The binder covers a patch of a copper-binding protein from Burkholderiales where strands carrying methionine and threonine side chains meet loops containing tryptophan, proline and glycine. It is a nanobody, numbered here sequentially along its chain and not by an antibody scheme. All structures and changes in binding come from a model's assessment of each variant's interface, not from measurement.

Target sequence: MRKIAITALVLASLLPAAANAQTAHAAQGIVKKLNAGAGVVTVEHGPVNSLNWPPMTMGFKVKDKALLARLKEGQKMAFEFVQEGGGYVVTKVK

Starting nanobody: QVQLVEYGGGSVQAGGYLRLSCVASGSISSFNRMGWYRQAPGKERELVASIPSDGSTYYADSVKGRFTISRDNAKNTVYLQMNSLKPEDTAVYYCAALGKRDPGRFYWGQGTQVTVSS

This is the structural model for those sequences.
Amino acid sequence: MRKIAITALVLASLLPAAANAQTAHAAQGIVKKLNAGAGVVTVEHGPVNSLNWPPMTMGFKVKDKALLARLKEGQKMAFEFVQEGGGYVVTKVK
Amino acid sequence: QVQLVEYGGGSVQAGGYLRLSCVASGSISSFNRMGWYRQAPGKERELVASIPSDGSTYYADSVKGRFTISRDNAKNTVYLQMNSLKPEDTAVYYCAALGKRDPGRFYWGQGTQVTVSS
Repeated sequence: MRKIAITALVLASLLPAAANAQTAHAAQGIVKKLNAGAGVVTVEHGPVNSLNWPPMTMGFKVKDKALLARLKEGQKMAFEFVQEGGGYVVTKVK
Repeated sequence: QVQLVEYGGGSVQAGGYLRLSCVASGSISSFNRMGWYRQAPGKERELVASIPSDGSTYYADSVKGRFTISRDNAKNTVYLQMNSLKPEDTAVYYCAALGKRDPGRFYWGQGTQVTVSS
């Protein structure tokens, strides 16, 4: 009984490292206010099902300058965010 | 365990005023924000006003200039001063809070009735 015991071990050891990523939550809404200087976008967003949140209007931090530059007031957007230090940070705009 | 209790609901005539209060069982500085929602019969629950732990207050367009949200951290209480009340303001008003912990949990009070008669 031998043989070919080489292939399966390598890929499994890499997957646990990705577990350090923060949980992303999907939302969609309308950009109500953009404070580019502070890097904050105020979004009137619909429910956030992954968190069981109702619709809200709240501020999200946008640290990525390229994402921030793509936003404008009145825009509909679908986005992802993470919770960070009691606040919320946009990580992706679709 | 977080508990939110509303006080101050009741019946008033149009043009009148009411002040709602929401007392939290724990420190309100532990919330990202607190706020007030309302739900009229047959309508969806809507955000009326919110006050974050830091940053700017929010008001729905339908209440701007008439309602003021405020907080008293020492009393663990959030207030909604409602002036120039209209029959359209008739609803159950719910206190709500968004926790700071990960995951950010959303908490509701049981609601208090506000009735504005013409």

At the start, the binder's CDR1 lies against target Met58 and Gly86, and its CDR2 residue Tyr58 rests on target Thr57. CDR3 packs against target Trp53, Pro54, Met56, Met58 and Tyr88, and its backbone hydrogen-bonds to Trp53 and Gln83. Every change below is made in the binder.

The first trial combines Ser56Asp in CDR2 with Gly104Arg in CDR3, and predicted binding is improved. Asp56 just reaches target Lys33, a complementary charge. Arg104 only grazes target Leu51 and gives up the glycine's backbone hydrogen bonds, but neighbouring Pro103 now packs on Leu51 and Trp53 and bonds to Trp53 through its backbone. Either effect could explain the gain. This becomes the best design so far.

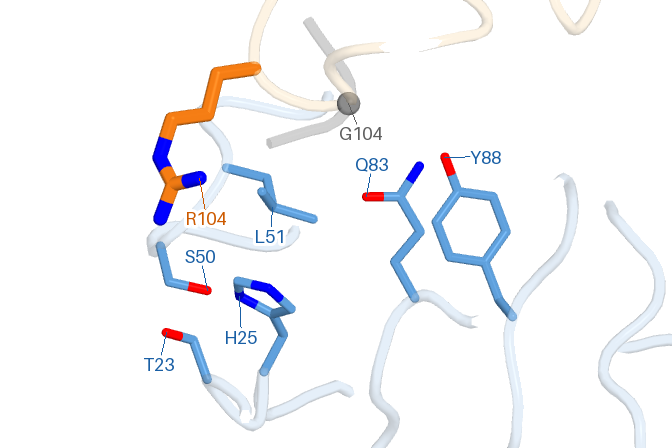
Gly104Arg near target Leu51, Gln83 and Tyr88, with the old side chain gray, the new one orange and target residues blue. Here and below, any dashes link polar atoms that lie close in one sampled model; some don't hold up in repeat predictions, and the text doesn't count them.

With Arg33Phe, Gly55Asp and Lys100Gln, predicted affinity decreases. Phe33 in CDR1 trades target Met58 for Met56, Gln100 engages target Gln83 and Gly86, and position 55 still has no lasting partner. Despite new hydrogen bonds elsewhere, Pro103 stops packing on target Trp53, and the contacts give no clear cause. The changes are dropped.

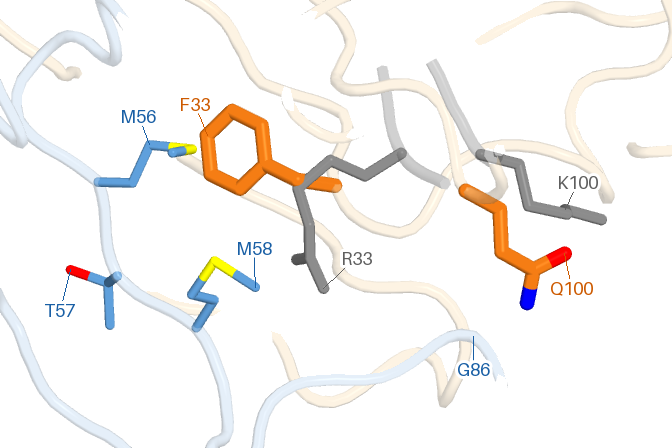
Arg33Phe and Lys100Gln with target Met56, Thr57, Met58 and Gly86.

The third trial, Arg33His, Tyr58Trp and Leu98Met, is predicted to bind much worse. The nanobody sits differently: His33 leaves target Met58 for Pro54, Trp58 leaves Thr57 for Pro47 and Pro55, and Met98 leaves Trp53 for Pro54 and Met56. Replacing these packing residues together seems to undo the original fit.

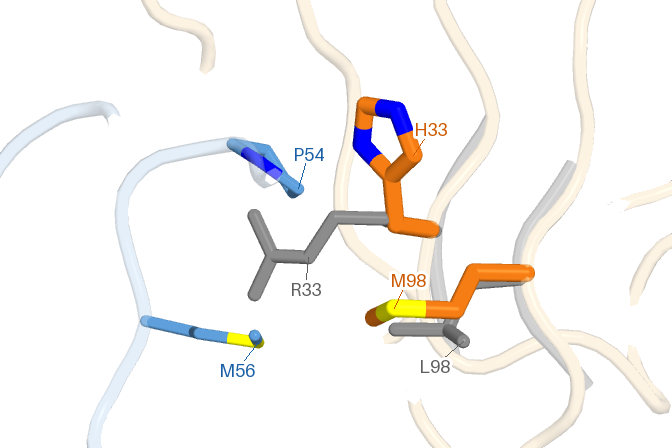
Leu98Met and Arg33His near target Pro54 and Met56, with the old binder laid onto the new pose.

Tyr58Val, Leu98Ser and Arg101Tyr sharply reduce predicted binding, and the model finds no reliable placement. Valine and serine offer less surface than the tyrosine on target Thr57 and the leucine on target Trp53, so lost packing is a plausible cause.

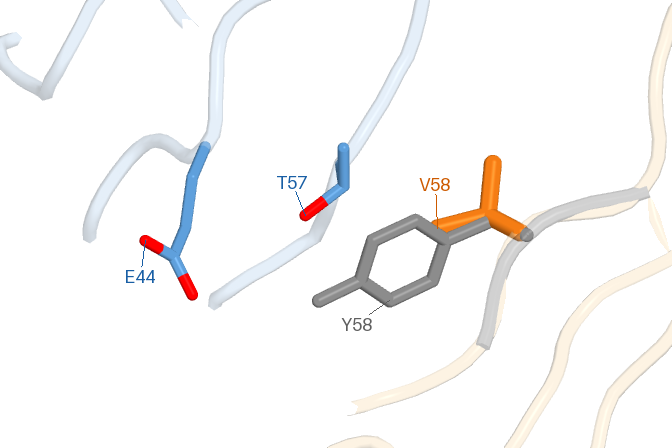
Tyr58Val near target Glu44 and Thr57, overlaid on the earlier pose.

In the fifth trial, Arg33Phe, Ser50Gln and Tyr58Leu, predicted affinity falls steeply. Phe33 shifts to target Met56, Gln50 hydrogen-bonds to the backbone of target Thr57, and Leu58 still rests on that threonine. Asp56 even gains a salt bridge to target Lys33. However, Pro103 stops packing on target Leu51 and Trp53, suggesting that gains at CDR2 cannot offset a loosened CDR3.

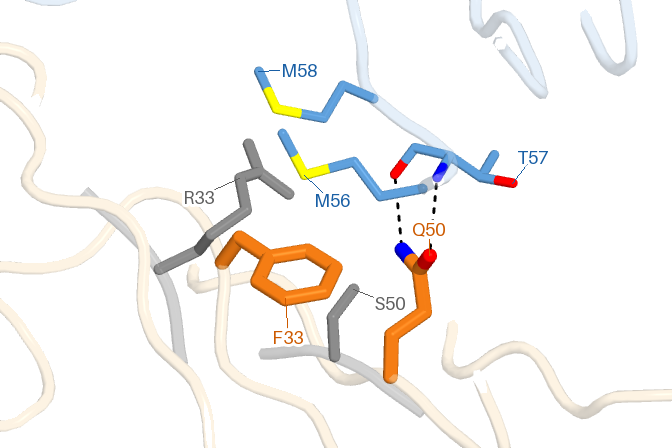
Arg33Phe and Ser50Gln with target Met56, Thr57 and Met58.

Asn32Thr, Pro52Tyr and the reversion Arg104Gly give a variant predicted to bind far worse, with no dependable pose. The replaced residues touched the target lightly or not at all, so their contacts explain little. Tyrosine may be too bulky at position 52, or the CDR3 arrangement may depend on Arg104.

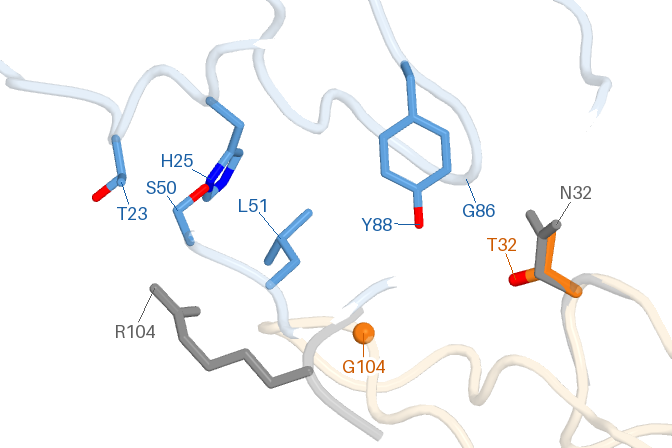
Arg104Gly and Asn32Thr near target Leu51, Gly86 and Tyr88, overlaid on the earlier pose.

The seventh trial pairs Tyr58Phe with Lys100Ile, and predicted binding is reduced. Phe58 keeps the packing on target Thr57, and the Ile100 backbone bonds to target Gln83, which the lysine only brushed. No lost contact accounts for this, though both changes remove polar groups that may be favorable near solvent.

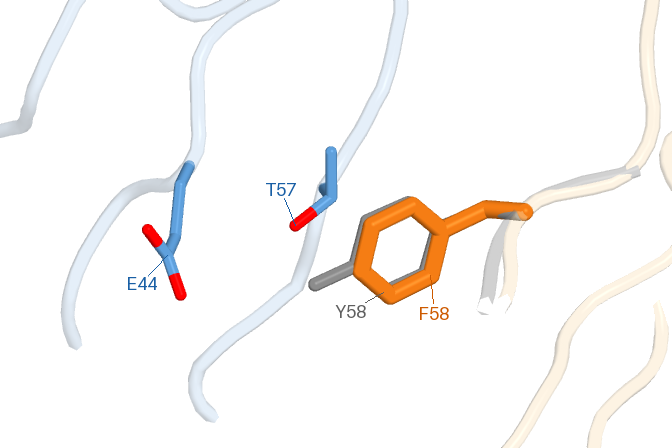
Tyr58Phe beside target Glu44 and Thr57.

Arg101Lys, Pro103Leu and Phe106Tyr, all in CDR3, cause a large decrease in predicted affinity, and the placement becomes uncertain. Pro103 had nestled among target Leu51, Trp53, Gln83 and Tyr88, and leucine lacks its backbone-restraining ring. Tyr106 adds a hydroxyl where phenylalanine lay on nonpolar Pro54 and Met56. Either could unsettle the loop.

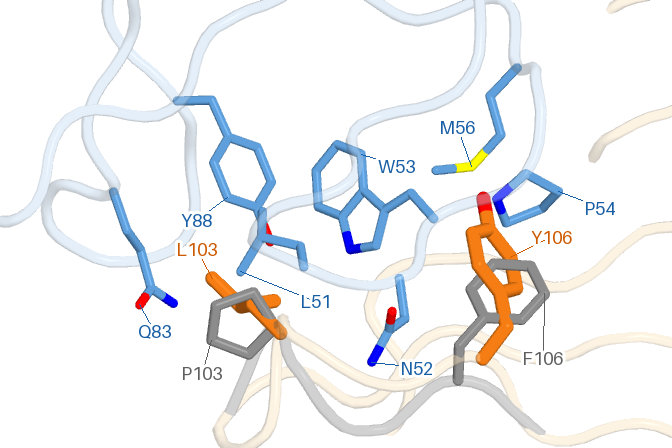
Pro103Leu and Phe106Tyr near target Leu51, Trp53, Pro54 and Met56, overlaid on the earlier pose.

For Ser50Asn, Tyr58Ser and Leu98Arg, predicted binding is greatly reduced and no convincing complex emerges. Serine removes the ring that covered target Thr57, while arginine brings a charge to the hydrophobic site beside target Trp53. Both are probably costly.

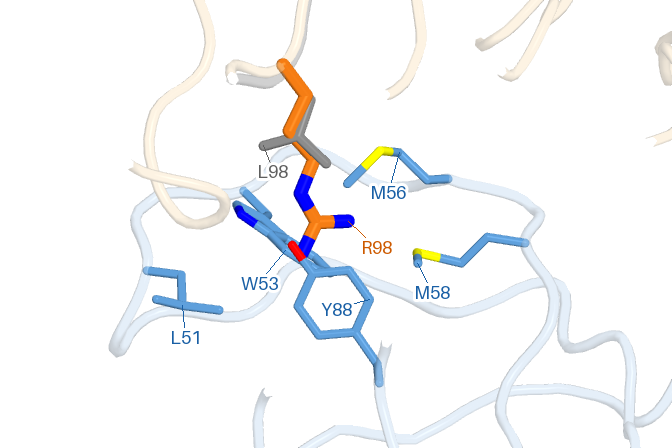
Leu98Arg among target Trp53, Met56, Met58 and Tyr88, overlaid on the earlier pose.

The tenth trial, Asp56Tyr, Arg101Tyr and Pro103Leu, is predicted to bind much worse. Tyr56 packs on target Lys33, Thr42 and Thr57 but lacks the complementary charge. Position 101 loses its backbone bond to target Gln83, and Leu103 keeps none of the proline's contacts steadily. Extra packing at CDR2 apparently cannot replace these CDR3 interactions.

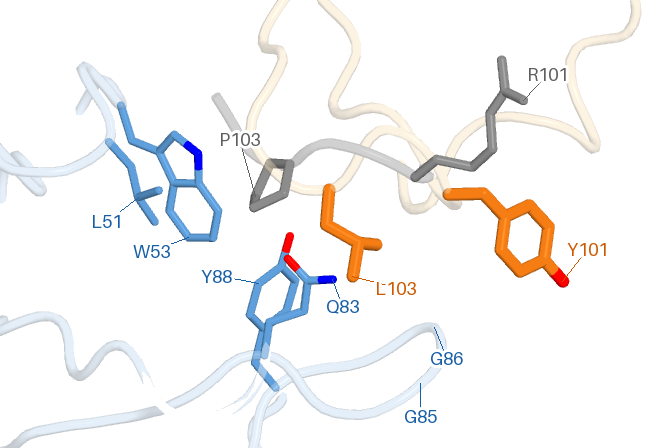
Pro103Leu and Arg101Tyr with target Leu51, Trp53, Gln83, Gly86 and Tyr88.

Asp56Lys with Tyr58Arg lowers predicted affinity severely, leaving the pose unresolved. Both add positive charge to CDR2 near target Lys32 and Lys33, so repulsion may compound the loss of the ring on Thr57.

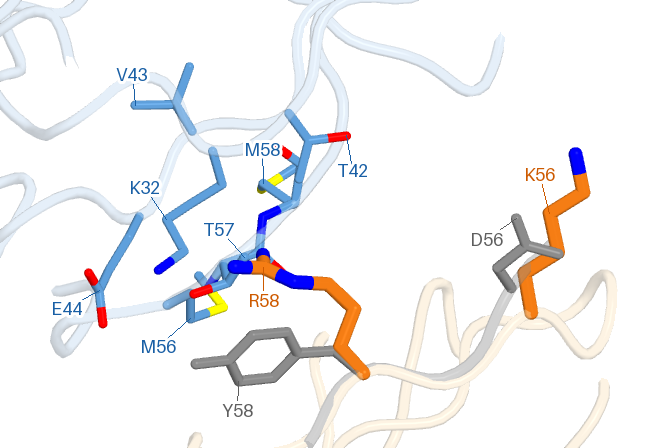
Tyr58Arg and Asp56Lys near target Lys32, Glu44 and Thr57, overlaid on the earlier pose.

In the twelfth trial, Arg33Asn, Tyr58Met and Arg101Lys, predicted binding is again much reduced. Met58 of the binder reaches target Lys32, Thr42 and Thr57. The short Asn33, however, only skims the methionine that arginine packed against, and Lys101 loses the backbone bond to target Gln83. These losses may outweigh the wider reach.

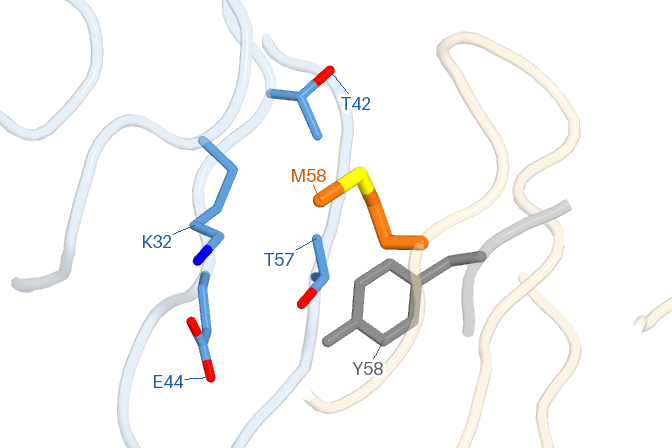
Tyr58Met with target Lys32, Thr42, Glu44 and Thr57.

A variant carrying Asp56Gly, Tyr58Arg and Phe106Leu is predicted to bind far worse and cannot be placed with confidence. It removes the acid near target Lys33 and the rings on target Thr57 and on Pro54 and Met56, plausibly weakening both sides of the interface.

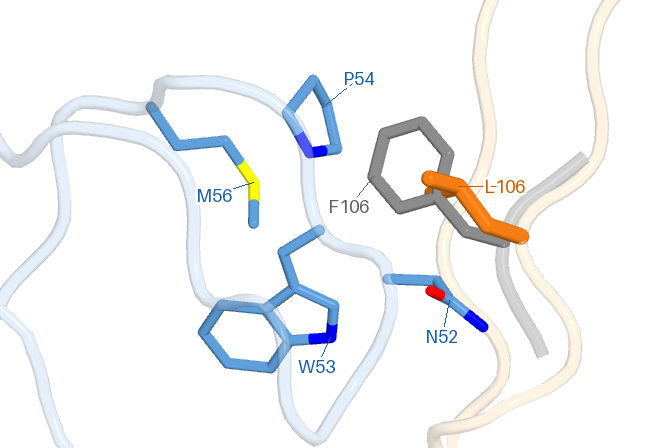
Phe106Leu near target Trp53, Pro54 and Met56, overlaid on the earlier pose.

With Ser50Leu, Tyr58Trp and Phe106Tyr, predicted affinity drops heavily, and again no pose is reliable. Positions 58 and 106 remain aromatic, but all three side chains grow, which may crowd target Thr57 and Pro54. None of these rejected variants has displaced the design from the first trial.

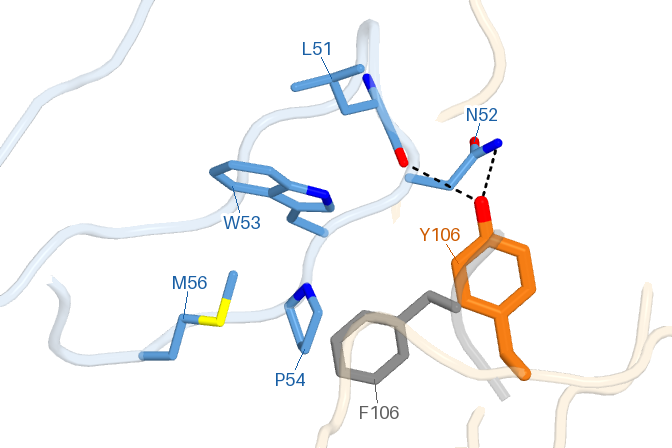
Phe106Tyr near target Trp53, Pro54 and Met56.

The fifteenth trial introduces Arg33Phe, Pro52Gln and Ser53Asp, and predicted affinity increases. Phe33 now spans target Met56 and Met58, whose flexible sulfur-containing side chains suit an aromatic ring. Gln52, unlike the proline, reaches the target, packing on Met58 and hydrogen-bonding to the Gly59 backbone. Asp53 has no stable partner. Elsewhere, Asp56 forms a salt bridge with target Lys33, and Asn32 and Leu98 engage target Tyr88, although Pro103 stops packing on Trp53. Phe33 also appeared in two rejected variants, so any benefit seems to depend on its neighbours. All three changes are carried forward.

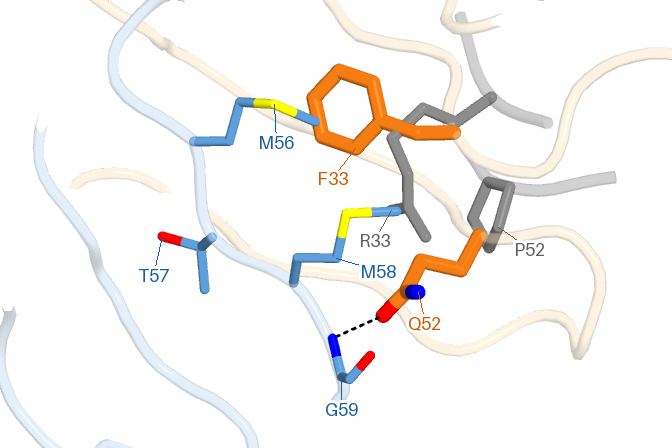
Arg33Phe and Pro52Gln with target Met56, Thr57, Met58 and Gly59.

Adding Asn32His, Gly99Glu and Lys100Gln gives a design predicted to bind better. His32 keeps the hydrogen bond to the target Gly86 backbone and packs on Tyr88, to which asparagine had hydrogen-bonded. Gln100 exchanges a backbone bond with target Gln83 for a bond to the Gly86 backbone, while Glu99 makes no lasting contact. A closer fit around this target loop may explain the gain, though no single change can be credited. This is now the best design so far.

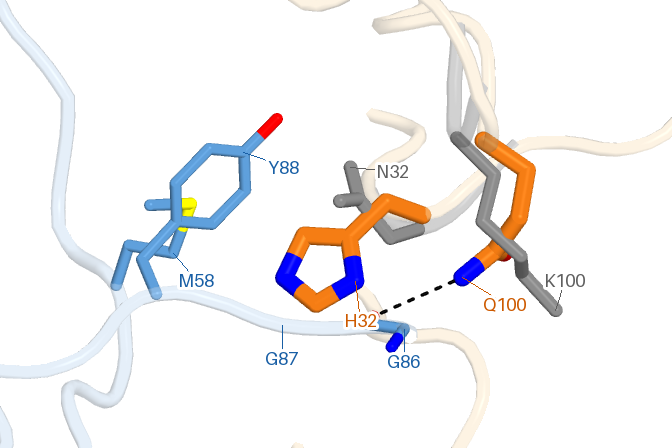
Asn32His and Lys100Gln with target Met58, Gly86, Gly87 and Tyr88.

With Asp53Asn, Thr57Lys and Leu98Lys, predicted binding is strongly reduced. Position 53 still grazes target Gly86, while Lys57 loses the threonine's faint contact with target Lys33. Lys98 packs on target Trp53, Met56 and Tyr88 and hydrogen-bonds to the tyrosine, but enclosing its charge there is probably expensive. His32 and Gln100 also lose their bonds to Gly86, and Phe33 leaves target Met58. The changes are discarded.

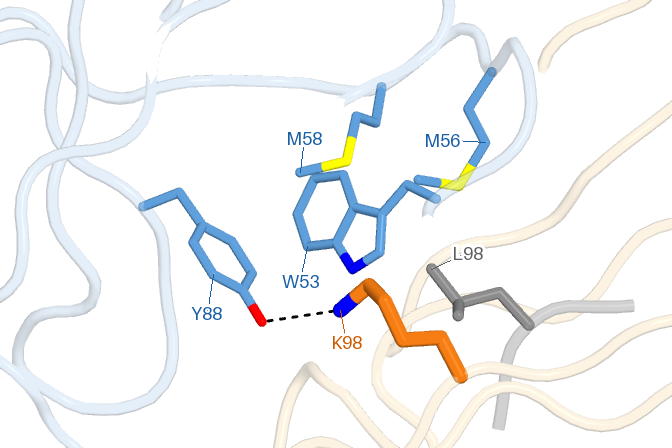
Leu98Lys among target Trp53, Met56, Met58 and Tyr88.

The best design overall comes from the sixteenth trial. It carries Asn32His, Arg33Phe, Pro52Gln, Ser53Asp, Ser56Asp, Gly99Glu, Lys100Gln and Gly104Arg, has a confidently modelled interface, and is predicted to bind far better than the starting nanobody.

Final nanobody: QVQLVEYGGGSVQAGGYLRLSCVASGSISSFHFMGWYRQAPGKERELVASIQDDGDTYYADSVKGRFTISRDNAKNTVYLQMNSLKPEDTAVYYCAALEQRDPRRFYWGQGTQVTVSS

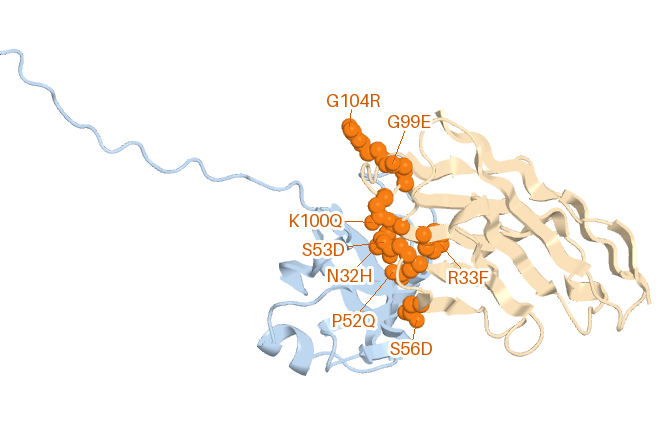
The final complex, with the target pale blue, the binder pale orange and side chains that differ from the start as orange spheres.

The predictions favor a nonpolar centre on the binder: Phe33 over target Met56 and Met58, Leu98 against Trp53 and Tyr88, Pro103 against Leu51, Gln83 and Tyr88, and Phe106 on Pro54 and Met56. Framework Leu47 and Trp108 extend this packing, and Tyr58 covers target Thr57. Around the centre, the predictions favor hydrogen bonds to the target's backbone, from Tyr37 to Pro55, Gln52 to Gly59, and His32 and Gln100 to Gly86. They also favor an acid at binder position 56 facing target Lys33, and a CDR3 whose backbone still bonds to Trp53 and Gln83.

They disfavor a charge at binder position 98, positive residues in CDR2 near the target's lysines, and replacement of Tyr58, Leu98, Arg101, Pro103 or Phe106, even by similar residues. Since every trial combines changes, these preferences are inferred from recurring patterns and are not isolated effects.